Student: The target is bacterial 6-carboxy-5,6,7,8-tetrahydropterin synthase.

Its sequence: MNGRPQFRVTVEKDDLVFASAHFITLDGHRCEGLHGHNYRVRAAVEGDVTDTAWFVFDFIELKRIMSRLCGEIDHLVLLPTGSPRIRVAEEGDRVTVAVDGASRYVFPRRDCALLPLPNTTAEMLARLLAGRLKAALDAAGASHVTAIEMEVEENFGQSASCRLAWR

The starting minibinder: GPSVFASARDDNYTVIANAVDGEAQAMVFDNRKYVKVINVEVEDVEDGDELEPSFDPDDDGVSFIFRQFRDGEEIFESRFRYRRR

Tutor: All structures and binding outcomes here are computed predictions, with no experimental measurement behind them.

Student: What does Gln25Met do in the binder?

Tutor: It is predicted to destabilize the complex relative to the starting design. Gln25, on strand 3, only grazes the target's Leu34 and Tyr105. Methionine might seem to suit those hydrophobic neighbours, but the mutant has no reliable bound arrangement, so the cause is unclear.

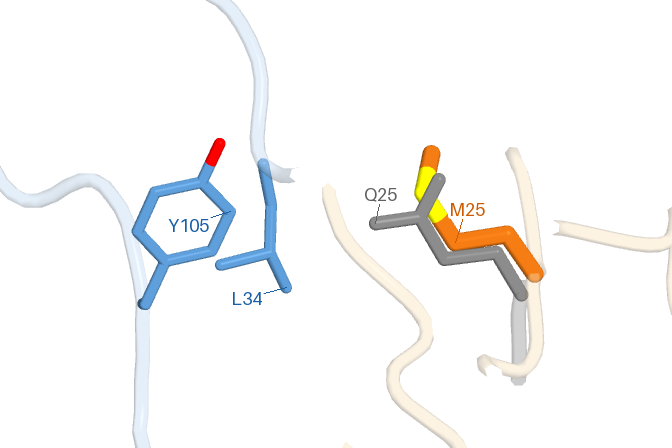
Gln25Met, with the old side chain in gray, the new one in orange and the target's Leu34 and Tyr105 in blue. Here and below, any dashes link polar atoms that lie close in one sampled model; some don't hold up in repeat predictions, and the text doesn't count them.

Student: And Gln25Ile?

Tutor: This mutation is predicted to destabilize the complex greatly, and again the binder's placement is uncertain. Both replacements remove a polar amide, which may matter here more than its light contacts suggest. Gln25 stays.

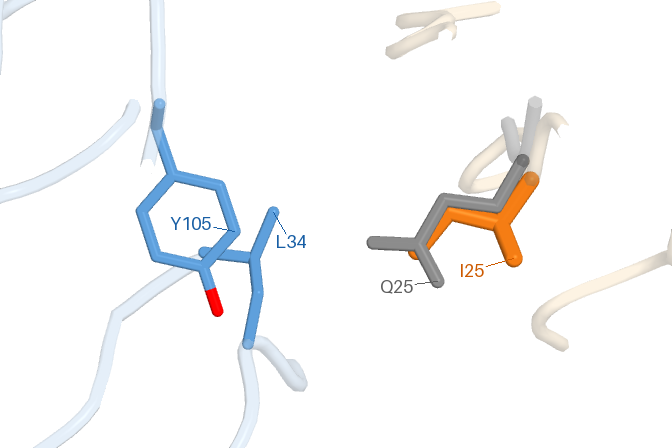
Gln25Ile, overlaid on the earlier design's pose, beside the target's Leu34 and Tyr105.

Student: What about Ser7Phe together with Asn18Arg?

Tutor: The pair is predicted to destabilize the complex. Ser7, on strand 1, hydrogen-bonds to the target's Asp111, while Asn18, on strand 2, rests against its Phe107. Phenylalanine cannot supply that hydrogen bond, and arginine adds length and charge. With no dependable pose for the mutant and two changes at once, neither can be singled out.

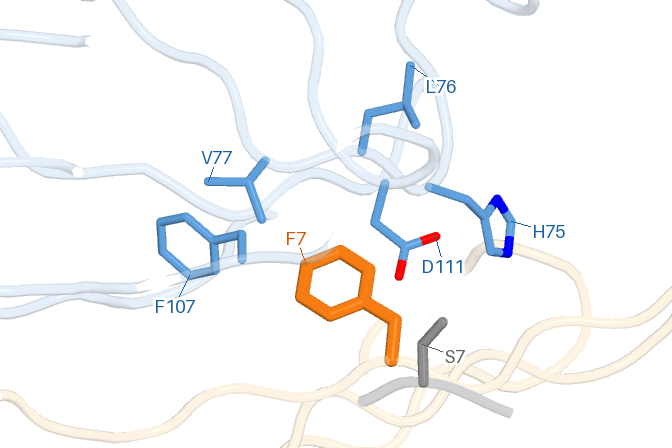
Ser7Phe among the target's His75, Leu76, Val77, Phe107 and Asp111.

Student: How does Phe29Leu fare?

Tutor: A large destabilization is predicted. The ring of Phe29, on strand 3, lies against the target's Ala19, Ser20 and His75, and the mutant cannot be placed with confidence. Leucine is also hydrophobic, but probably cannot replace that broad, flat surface.

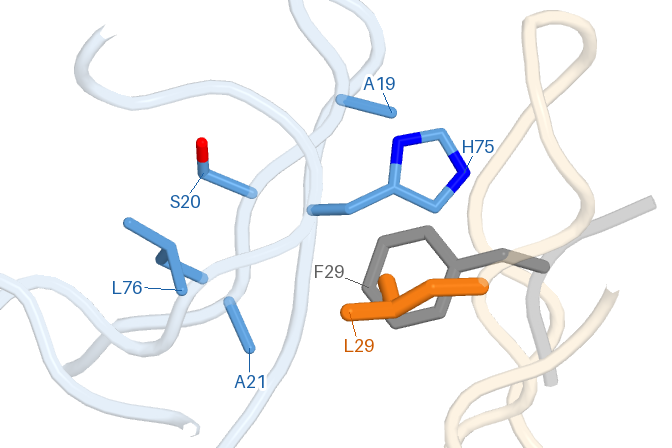
Phe29Leu near the target's Ala19, Ser20, Ala21, His75 and Leu76.

Student: What if Phe5Trp is combined with Phe29Asn?

Tutor: That is predicted to destabilize the complex severely, leaving no trustworthy pose. Phe5, on strand 1, nestles among the target's Arg94, Val106, Phe107 and Pro108. Tryptophan may crowd that site, while asparagine removes the ring at position 29. Either or both could be responsible.

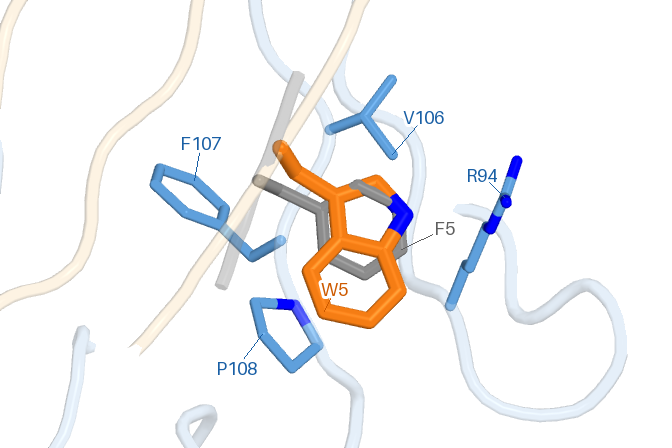
Phe5Trp with the target's Arg94, Val106, Phe107 and Pro108.

Student: And Ser7Lys with Arg9Thr?

Tutor: Together they are predicted to destabilize the complex, so the starting design remains the running best. Both original strand 1 residues engage the target's Asp111, Ser7 by a hydrogen bond and Arg9 by a salt bridge. Arg9 also hydrogen-bonds to the target's His75 backbone. The mutant's contacts are uncertain, but moving the positive charge to position 7 apparently does not replace this network.

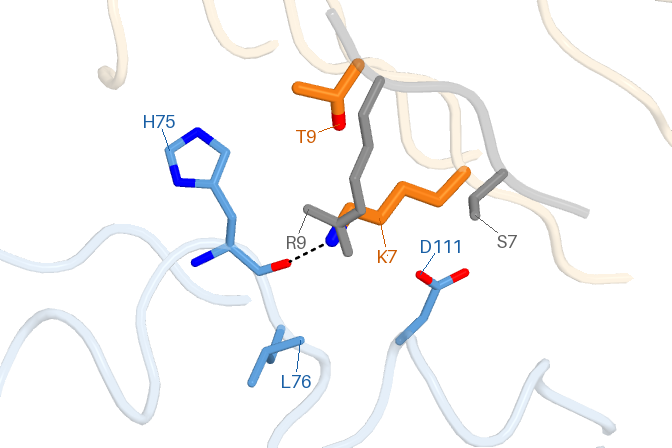
Ser7Lys and Arg9Thr beside the target's His75, Leu76 and Asp111.

Student: What happens with Val4Ala?

Tutor: It is predicted to stabilize the complex and becomes the running best. Val4, on strand 1, has no consistent target contact, and alanine merely brushes the target's Val106, so the effect may be indirect. Elsewhere, binder Asn18 gains packing against Val106 as Ser3 loses it, and binder Met27 picks up the target's Val77 and Phe107. Perhaps the smaller side chain lets the sheet settle differently.

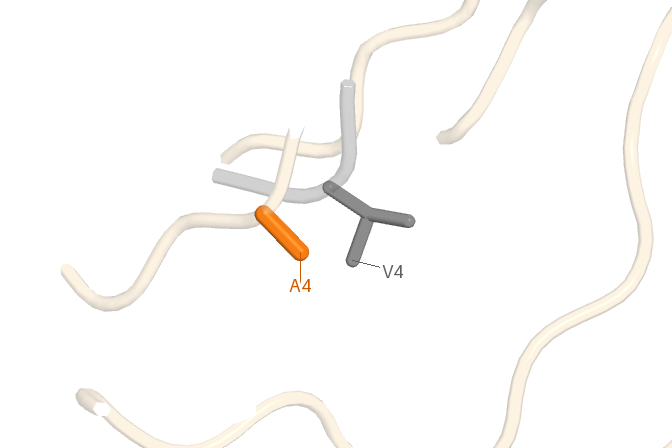
Val4Ala, with no target residue close enough to be drawn.

Student: With Ala4 in place, what does Val37Phe do?

Tutor: The complex is predicted to be strongly destabilized. Val37, on strand 4, sits against the target's Leu34, whereas the mutant has no clear binding mode. An aromatic ring may be too bulky for that spot.

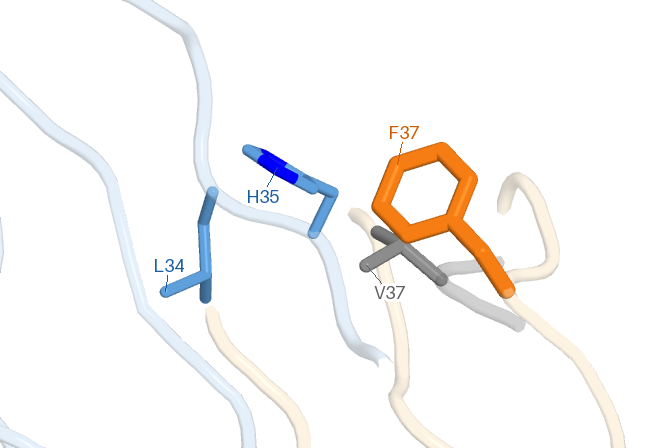
Val37Phe next to the target's Leu34 and His35.

Student: How about Ser3Gln?

Tutor: This is predicted to destabilize the complex sharply. In the running best, Ser3 on strand 1 lightly touches the target's Arg94 and Val106. Glutamine keeps only the faint Val106 contact, and binder Asn18 loses its packing there. The longer side chain may disturb the fit, though these small changes hardly explain so large an effect.

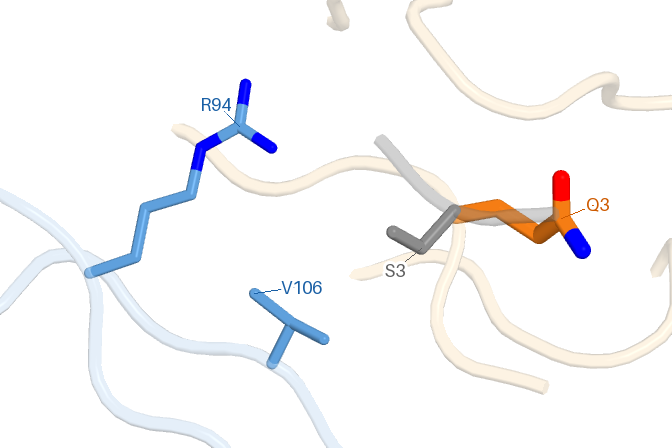
Ser3Gln near the target's Arg94 and Val106.

Student: What comes of Phe5Tyr?

Tutor: Tyrosine is predicted to stabilize the complex, and it joins Ala4 in the running best. The ring retains its packing against the target's Asp93, Arg94, Val106, Phe107 and Pro108, and the residue now hydrogen-bonds to Asp93. Binder Val20 also gains contact with the target's Arg104. The likely benefit is a hydroxyl that finds a partner without sacrificing the aromatic fit.

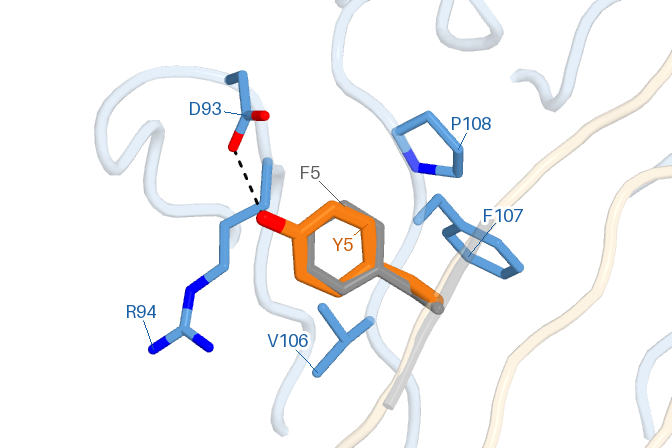
Phe5Tyr among the target's Asp93, Arg94, Val106, Phe107 and Pro108.

Student: And Arg32Met on that background?

Tutor: The prediction is a much less stable complex. Arg32, in a binder loop, only skims the target's Ala19, Asn38 and His75, and methionine makes no lasting contact. That says little about the size of the loss. In the starting design, however, Arg32 forms a salt bridge with the target's Asp74, so its charge may still matter.

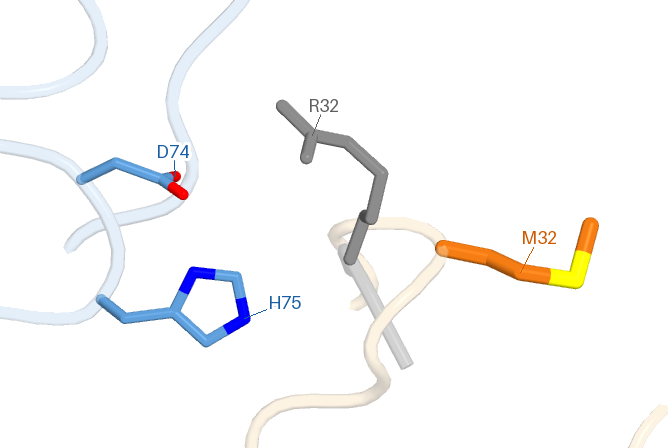
Arg32Met with the target's Asp74 and His75.

Student: What does Met27Trp do?

Tutor: It is predicted to destabilize the complex greatly. Met27, on strand 3, fits against a hydrophobic patch formed by the target's Ala21, Leu34, Val77 and Phe107. No convincing pose emerges with tryptophan, whose rigid double ring probably needs more room than the patch offers.

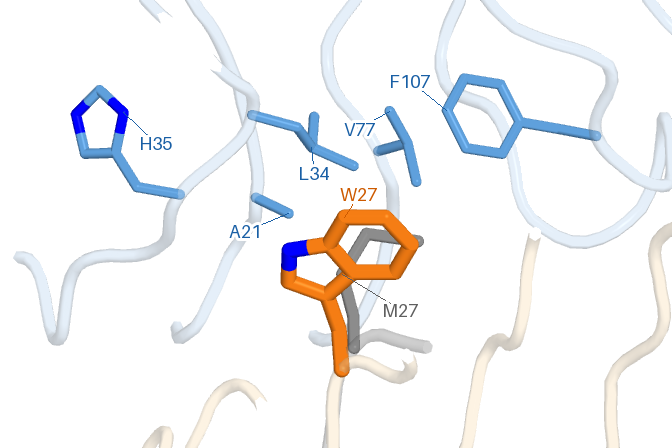
Met27Trp beside the target's Ala21, Leu34, His35, Val77 and Phe107.

Student: How does Phe29Leu fare now that Ala4 and Tyr5 are present?

Tutor: Once more, it is predicted to destabilize the complex severely. Phe29 still covers the target's Ala19, Ser20 and His75, and leucine again leaves the binder's position unresolved. The gains elsewhere do not seem to make this ring dispensable.

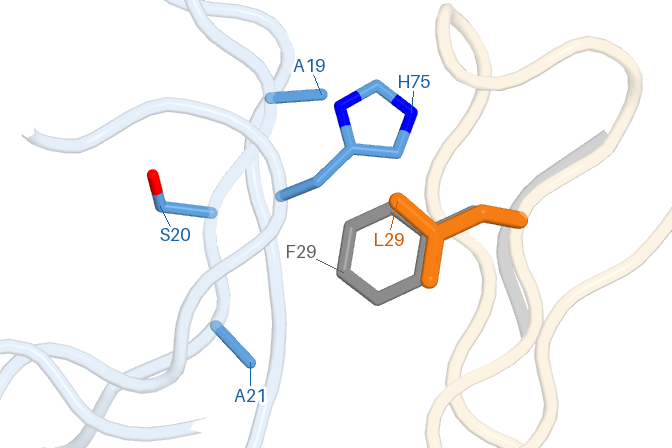
Phe29Leu with the target's Ala19, Ser20, Ala21 and His75.

Student: What about Ser3Ala together with Met27Ile?

Tutor: This pair is predicted to stabilize the complex, and both mutations enter the running best. Ser3, which by now hydrogen-bonds to the target's Arg94 and leans on Val106, keeps only the latter contact as alanine. Ile27 holds on to the target's Ala21 and Leu34 but gives up Val77 and Phe107.

A backbone hydrogen bond to the target's His75 also shifts from binder Asn31 to Asp30. Binder Val37 gains the target's His35, while binder Lys33 loses its Asn38. This suggests a better overall seating, but neither mutation can take the credit alone.

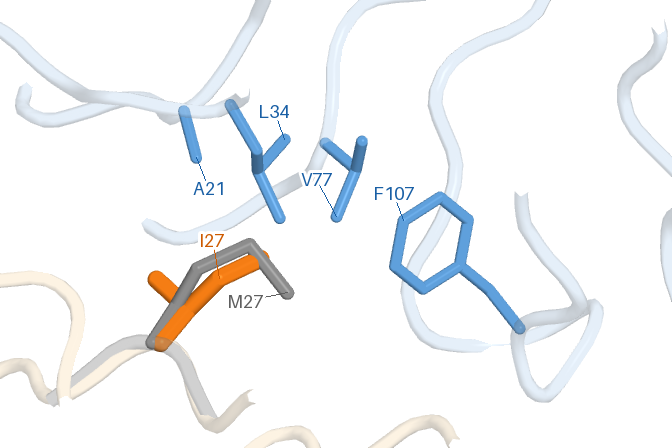
Met27Ile near the target's Ala21, Leu34, Val77 and Phe107.

Student: And Ile16Met?

Tutor: It is predicted to destabilize the complex, so Ile16 stays. Either side chain at this strand 2 position touches the target's Asp111. With methionine, though, binder Tyr5 loses its hydrogen bond to the target's Asp93, and binder Asn18 its packing against Phe107. Branched isoleucine may brace the sheet better than flexible methionine.

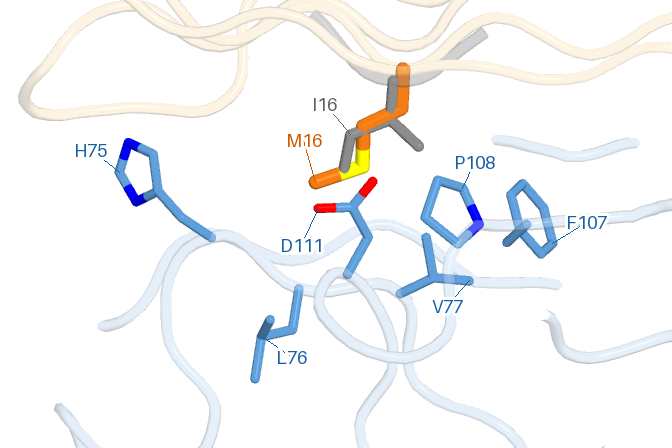
Ile16Met among the target's His75, Leu76, Val77, Phe107, Pro108 and Asp111.

Student: Which design is best overall?

Tutor: The one carrying Ser3Ala, Val4Ala, Phe5Tyr and Met27Ile. It is predicted to form a far more stable complex than the starting design, with a confidently modelled interface.

Its sequence: GPAAYASARDDNYTVIANAVDGEAQAIVFDNRKYVKVINVEVEDVEDGDELEPSFDPDDDGVSFIFRQFRDGEEIFESRFRYRRR

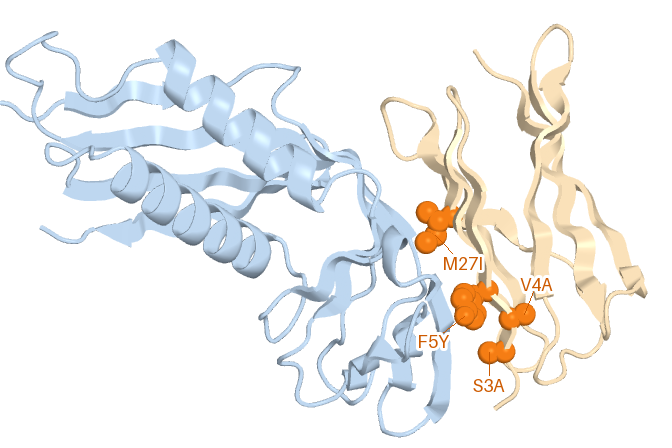
The whole final complex, with the target in pale blue, the binder in pale orange and side chains that differ from the start as orange spheres.

Student: So what does this target want from a binder?

Tutor: The predictions favor a sheet with two aromatic anchors: Tyr5, reaching the target's Asp93 and its Val106 to Pro108 stretch, and Phe29, against its Ala19, Ser20 and His75. Binder Ser7 and Arg9 supply a hydrogen bond and a positive charge for the target's Asp111, with Ile16 alongside. Medium-sized aliphatic side chains at binder positions 27 and 37 suit the target's Leu34, and small ones are favored at binder positions 3 and 4. Binder Val20 and Tyr34 also line the interface, although no mutant tests them.

In the binder, the predictions argue against bulky rings at 27 or 37, glutamine at 3, methionine at 16, hydrophobic replacements for Gln25 or Arg32, and losing the ring at 29.